Client: The target is a bacterial CYTH domain-containing protein: MPLEIERKFLLEAFEPPETAVRQHIEQGYIAIKDDGTEVRLRRIGGSCVLGVKRKASGAGSPVRIEVERELGEQEFTELWPATEGARLVKERYTFDASGVTVYADVYQGELAGLRTVEVEFGSEAEAAAFSAPEWFGAEITGVKAYKNQTLATGGLPNS

The starting minibinder is: GKKEDEKLWDKIIDILADALDEYAETGDKDLFKELLKDAVEDFEDLFEESNENSKYFSYGKALFALAKLFSNDDNFKIRFRKDFR

A model of the two together, with the target as the first chain:
């Protein structure tokens, strides 16, 4: 299975290009465990999705395994109340820039004002060689305060 | 009560997590599904109780049904991801 490597940044002033695909995301967490296991519901673009994420066994630089499955509306509706207190809403803009696919998230509601950008790479070498464009802000890769599960339960981090 | 229902949630999540760990090691999607099916069948009797007023029992039952869906078909996607260091 191919490994996807991520880098994440705060997003400075941003105007999405006209080529961007915009998707509304409503997301909530059914379970967030101390061992890194999480169970998540997401409505994205009109699809309902269940996700289970777990830290794969291994040392120091953890790989996560994720399984995702589409749900019907009834299944989503039955489970969605279990996410109360652990939800977020964002708009995701997806486009190509600087030779990579960019996922720019504009958060809403209690997280309004937060904007992030994620980029994905197929190798460590590509990730290491990436030079963030000037309109990317501070790198927040792996910063727990900016993980979606933390944002959904605790809100914006303190300044 | 809530404490017992939270233990049922944890067990169901552990079933999914353990099956994912095995998939990470073997890459065998059919084994993943079989492990889920066997584990889910072991826990099916836990949900024959009729405490319909417990919201945690209802959520656990719904999550259990979804775990069974993973075991019954291939309509799911598995990915490996990490943060760059």
């Amino acid at each position: 299975m191919p490994l996807e490597i991520e880098r994440k940044f705060l997003l400075e002033a941003f105007e999405p290009p006209e080529t961007a695909v915009r998707q509304h995301i409503e997301q909530g967490y059914i379970a967030i465990k101390d061992d890194g296991t999480e169970v998540r519901l997401r409505r994205i673009g009109g699809s309902c999705v269940l996700g289970v994420k777990r830290k794969a066994s291994g040392a120091g630089s953890p790989v996560r395994i994720e399984v995702e499955r589409e749900l019907g509306e009834q299944e989503f509706t039955e489970l969605w109340p279990a996410t109360e207190g652990a939800r977020l809403v964002k708009e995701r803009y997806t486009f190509d820039a600087s030779g990579v696919t960019v996922y720019a998230d504009v958060y809403q509601g209690e997280l309004a004002g937060l904007r992030t950008v994620e980029v994905e790479f197929g190798s460590e070498a590509e990730a290491a060689a990436f030079s963030a464009p000037e309109w990317f802000g501070a790198e927040i890769t792996g910063v727990k305060a900016y993980k979606n599960q933390t944002l959904a339960t605790g809100g914006l981090p303190n300044s | 009560g809530k404490k017992e229902d939270e233990k049922l949630w944890d067990k169901i999540i552990d079933i999914l997590a353990d099956a994912l760990d095995e998939y990470a090691e073997t890459g065998d999607k059919d084994l993943f599904k079989e492990l889920l099916k066997d584990a889910v069948e072991d826990f099916e009797d836990l949900f024959e109780e009729s405490n319909e007023n417990s919201k945690y029992f209802s959520y656990g039952k719904a999550l259990f049904a979804l775990a069974k869906l993973f075991s019954n078909d291939d309509n799911f996607k598995i990915r490996f991801r990490k943060d760059f260091r």

What does the site look like?

Consultant: The binder's helices cover a hydrophobic patch including target Leu50, Val52, Ile65 and Val67. Its C-terminal strand pairs with two glutamate-rich target strands, around Glu4 and Glu66. All structures and outcomes here are computed rather than measured.

Client: Each design edits the best so far, the parent. What does Ile78Gly/Arg79Lys do?

Consultant: Predicted affinity is higher, and this becomes the parent. Gly78 gives up isoleucine's packing on target Ile65 and Val67, but binder Ala24 and Tyr23 pick up those contacts. Lys79 keeps the salt bridge to target Glu4 and adds one to Glu66. Either edit could be responsible.

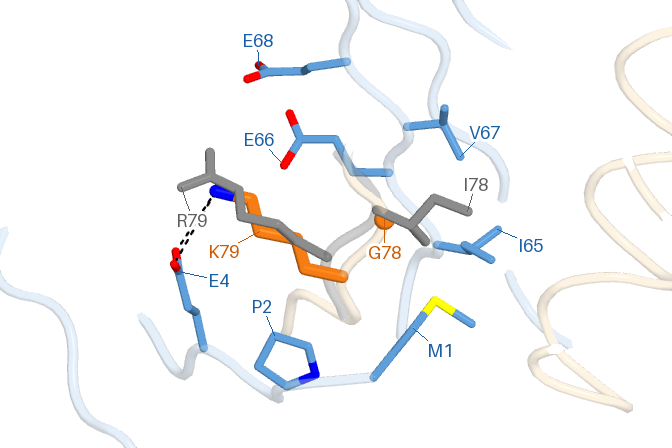
Ile78Gly/Arg79Lys near target Glu4, Ile65, Glu66 and Val67, with old side chains gray, new ones orange and target residues blue. These views use one predicted model apiece and draw its polar contacts as dashes; only those that persist from model to model count as bonds in the text.

Client: And Ile13Val/Tyr59Lys/Arg85Ser?

Consultant: The modelled interface improves greatly, so these edits carry forward too. In the first helix, Val13 keeps contact with target Lys33 but leaves Ala31 and Thr37. That may make room for binder Trp9, which now meets target Ala31 and Lys33 and hydrogen-bonds to the Ile30 backbone. In the third helix, Lys59 adds a hydrogen bond to the target's Ala82 backbone. Position 85 has no lasting contact either way. No edit can be credited alone.

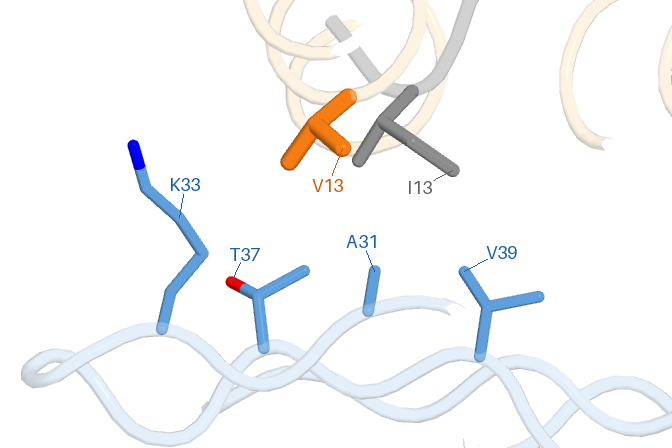
Ile13Val near target Ala31, Lys33 and Thr37.

Client: What about Phe32Tyr/Ala62Asp?

Consultant: It scores far below the new parent. In the second helix, Tyr32 only grazes target Val67, where phenylalanine packed. Binder position 62 trades target Ile30 for Leu79 and Ala82, probably poor company for a charged aspartate.

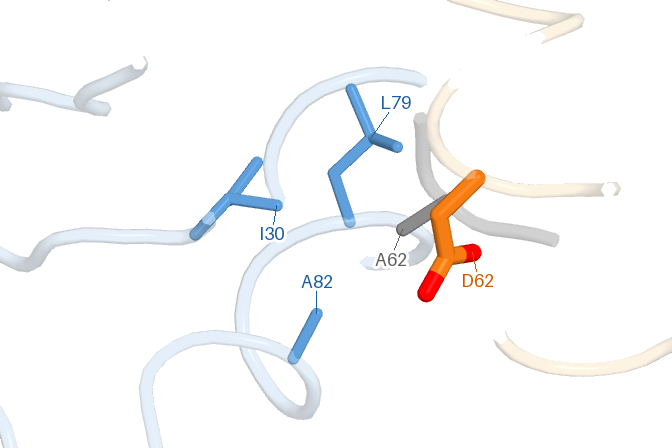
Ala62Asp near target Ile30, Leu79 and Ala82.

Client: How does Leu16Ala/Ala62Leu fare?

Consultant: Predicted affinity is much lower. Ala16 loses a faint contact with target Val39, while Leu62 shifts from target Ile30 to Leu79. Binder Trp9 also loses its hydrogen bond. Extra bulk at 62 may unseat the helices.

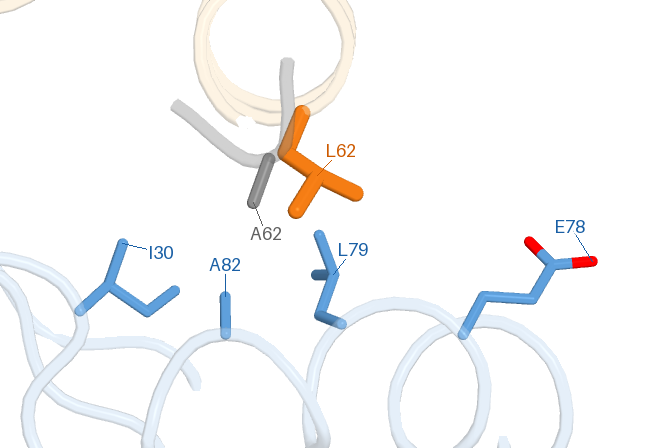
Ala62Leu near target Ile30, Leu79 and Ala82.

Client: Phe76His/Arg81Met/Asp83Asn?

Consultant: These are expected to hurt badly. Met81 loses arginine's salt bridges to target Glu6, Glu66 and Glu120, and Asn83 loses aspartate's to target Arg64 and Lys147. In the loop, His76 keeps target Val67 but drops Arg69. Removing so much charge pairing is a likely cause.

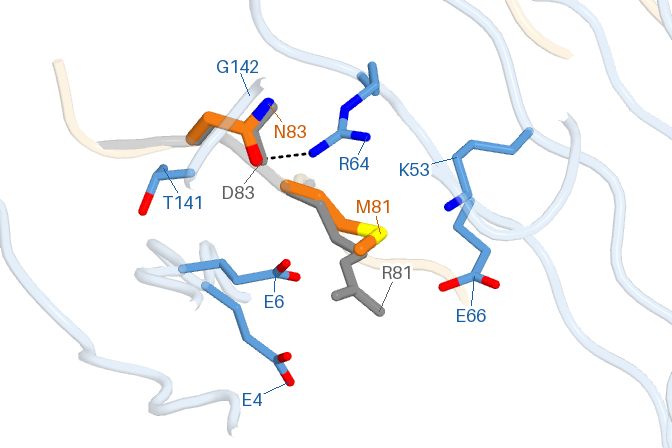
Arg81Met/Asp83Asn near target Glu6, Arg64 and Glu66.

Client: What happens with Leu16Tyr/Phe76Val?

Consultant: The modelled interface deteriorates sharply. Tyr16 gains packing against target Val39 and Val52, but Val76 gives up phenylalanine's hold on target Val67 and Arg69. The lost ring may outweigh the gain, or tyrosine may crowd the helices.

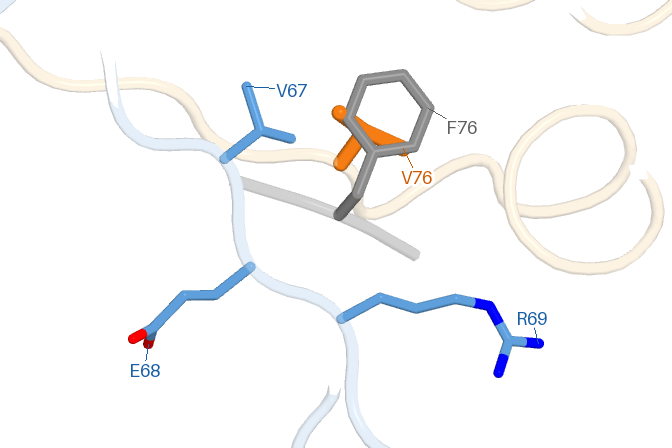
Phe76Val near target Val67, Glu68 and Arg69.

Client: And Asn75Ser/Gly78Tyr/Lys82Arg?

Consultant: This design scores far below the parent, which the local contacts don't explain. Ser75 stays peripheral, Tyr78 gains packing on target Val67, and Arg82 keeps the bridge to target Glu124 while adding Leu3, Ile5 and Pro62. Farther away, binder Trp9 and Leu20 lose contacts, so added bulk might displace the first helix.

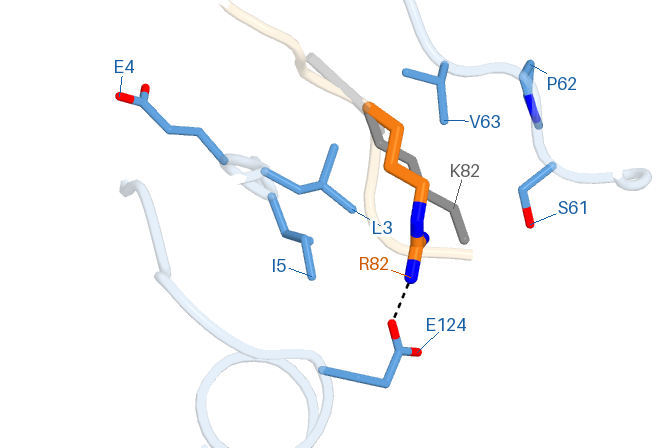
Lys82Arg near target Leu3, Ile5, Pro62 and Glu124.

Client: What does Ala62Val/Phe84Tyr give?

Consultant: Predicted affinity is lower. Near the binder's end, Tyr84 retains phenylalanine's contacts. Val62 keeps target Ile30 and adds Leu79 and Ala82, yet binder Trp9 and Lys59 lose their hydrogen bonds. Even valine may be too large there.

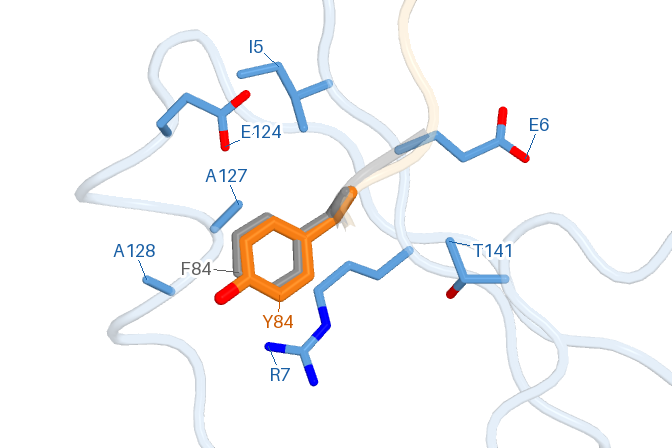
Phe84Tyr near target Ile5, Arg7, Ala127 and Ala128.

Client: Leu69Asp/Phe80Ser/Asp83Leu?

Consultant: They are predicted to destabilize the complex severely. Asp69 replaces packing on target Arg69 and Glu75 with a negative charge beside that glutamate. Ser80 preserves strand pairing but loses target Met1, Val63 and Ile65. Leu83 forfeits both salt bridges. Each could contribute.

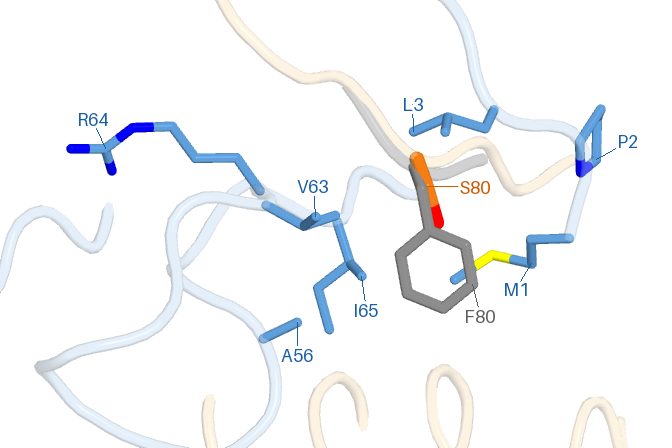
Phe80Ser near target Met1, Leu3, Val63 and Ile65.

Client: How about Leu16Lys/Leu66Ala/Asp83Glu?

Consultant: Predicted affinity is far lower. Lys16 brings a charge near hydrophobic target Val39, which the shortened binder residue 66 no longer reaches. Glu83 keeps the bridge to target Lys147 but loses Arg64, Thr141 and Gly142, suggesting that length matters as well as charge.

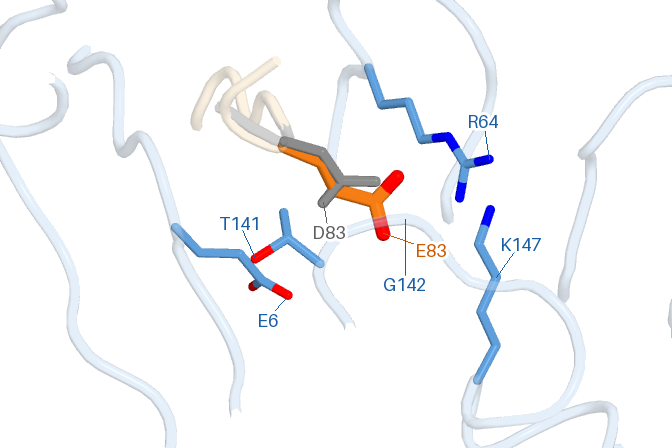
Asp83Glu near target Arg64, Thr141, Gly142 and Lys147.

Client: And Phe32Met/Phe70Tyr/Asp83Glu?

Consultant: That also scores far below the parent. Met32 loses target Val67, and Tyr70 loses target Val52 and Val67, perhaps because its hydroxyl suits that greasy patch poorly. Glu83 sheds the same contacts as before, though its own cost isn't isolated.

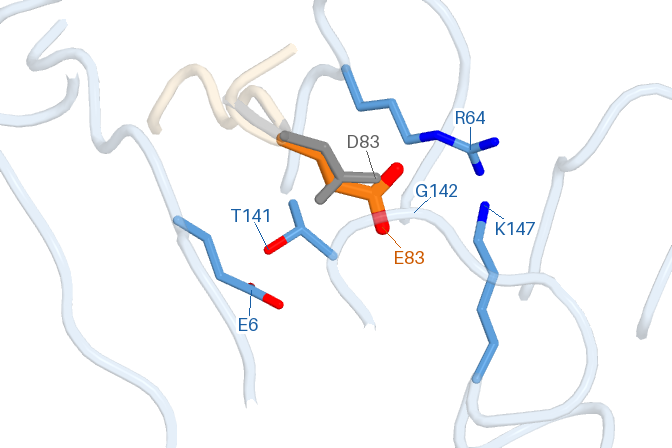
Asp83Glu near target Glu6, Arg64 and Lys147.

Client: What about Phe32Leu/Leu69Val?

Consultant: The pair is expected to hurt considerably. Leu32 no longer reaches target Val67. Binder Val69 still touches target Arg69 but loses the backbone hydrogen bond to it and the packing on Glu75. Staying hydrophobic is apparently insufficient without the reach and shape.

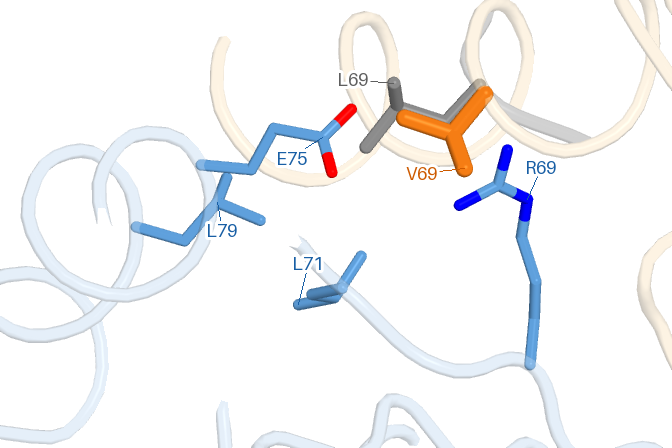
Leu69Val near target Arg69, Leu71 and Glu75.

Client: Ser58Phe/Lys79Val/Phe84His?

Consultant: The modelled interface deteriorates. Phe58 gains packing on target Pro81 and Ala82, but Val79 loses the bridges to target Glu4 and Glu66. His84 exchanges packing on target Ile5 for a hydrogen bond to Glu124. The losses seem to outweigh the gains.

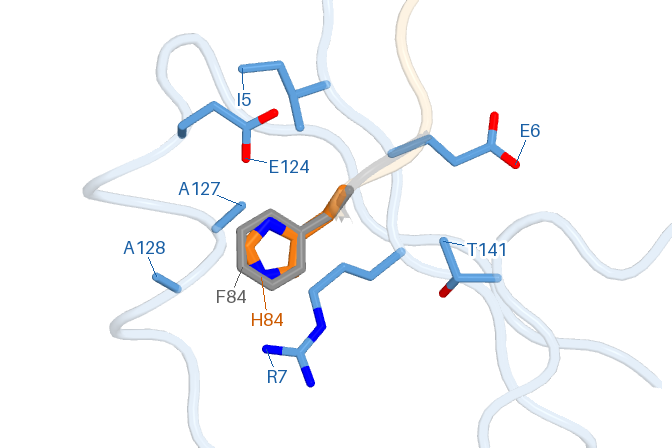
Phe84His near target Ile5, Arg7 and Glu124.

Client: How does Phe76Tyr/Phe84Leu compare?

Consultant: It scores below the parent. Tyr76 preserves packing on target Val67 and Arg69. Leu84 keeps target Ala127 and Ala128 and adds Glu124, but loses Ile5 and Arg7. The missing ring at 84 is a plausible cause, though the new hydroxyl at 76 could also matter.

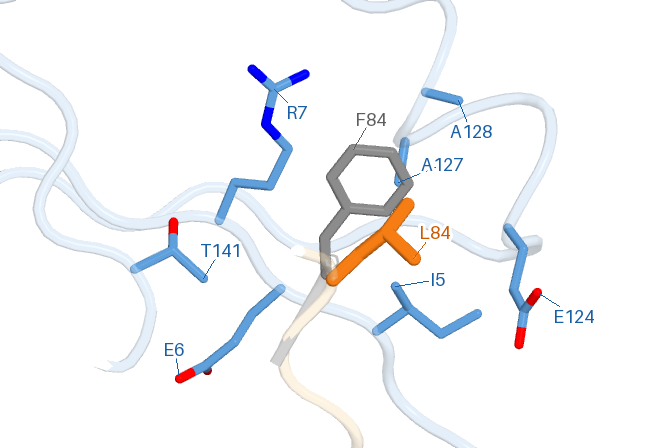
Phe84Leu near target Ile5, Arg7, Ala127 and Ala128.

Client: And Ala17Gln/Leu20Phe/Asp21Gln?

Consultant: Predicted affinity is much lower. Along the first helix, Gln17 adds hydrogen bonds to target Asp35 and Thr37, but Phe20 loses target Ile65. Gln21 replaces the salt bridge to target Arg54 with hydrogen bonds to it and the Ser57 backbone. The new polar contacts apparently fail to compensate.

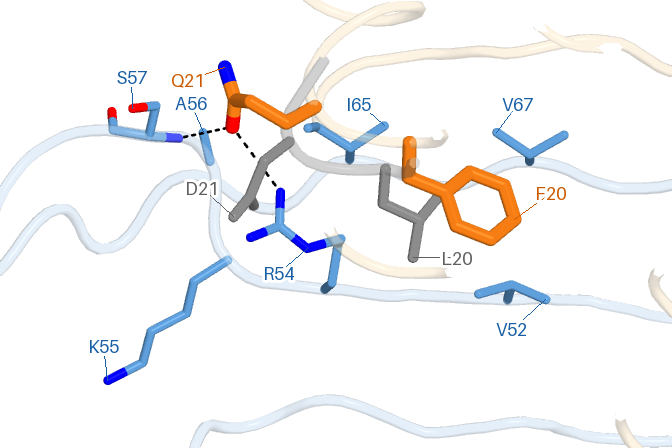
Leu20Phe/Asp21Gln near target Val52, Arg54, Ser57 and Ile65.

Client: What does Phe32Tyr/Phe80Val/Asp83Ala do?

Consultant: It is predicted to destabilize the complex greatly. Tyr32 again loosens from target Val67, and Val80 loses target Val63 and Ile65. Ala83 gains a backbone hydrogen bond to target Pro62 but loses both salt bridges. Strand pairing survives, suggesting that it needs side-chain support.

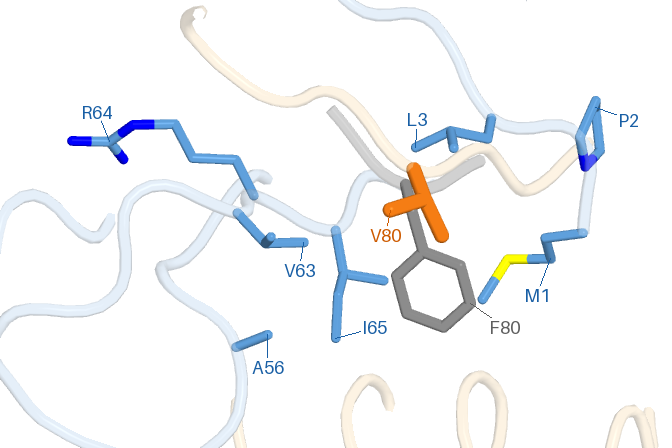
Phe80Val near target Met1, Leu3, Val63 and Ile65.

Client: Which design is best overall?

Consultant: Ile13Val/Tyr59Lys/Ile78Gly/Arg79Lys/Arg85Ser scores far above the start and has a confidently predicted interface. Its sequence is: GKKEDEKLWDKIVDILADALDEYAETGDKDLFKELLKDAVEDFEDLFEESNENSKYFSKGKALFALAKLFSNDDNFKGKFRKDFS

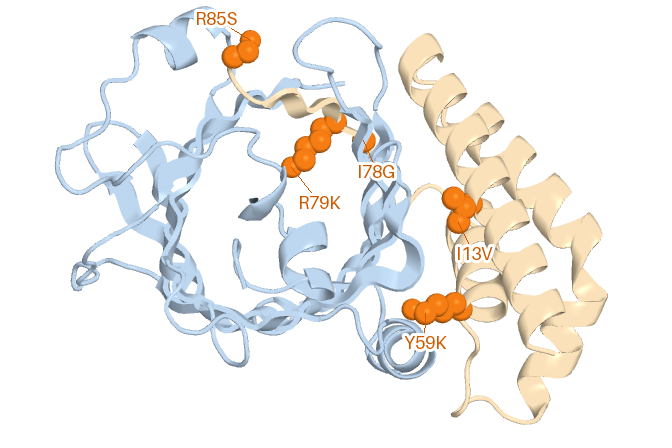
The whole final complex, with the target pale blue, the binder pale orange and side chains that differ from the start as orange spheres.

Client: So what does this target want from a binder?

Consultant: The edits come in groups, so individual preferences are inferred. The predictions favor a paired strand with matched charges: Lys79, Arg81 and Lys82 facing target glutamates, and a short acidic Asp83 facing target Arg64 and Lys147. They also favor phenylalanine at binder 80, against target Val63 and Ile65, and at 84, against target Ile5 and Arg7.

Around target Val67, they favor binder Leu20, Phe32, Phe70 and Phe76, with Leu66 and Leu69 extending the hydrophobic face. Binder Asp21 pairs with target Arg54, while binder Trp9 and Lys59 hydrogen-bond to the target backbone. Small side chains appear to suit binder 13, 62 and 78.

The predictions argue against adding bulk or charge at 62, shrinking the large hydrophobic residues, or neutralizing the salt bridges, even when new contacts appear in exchange.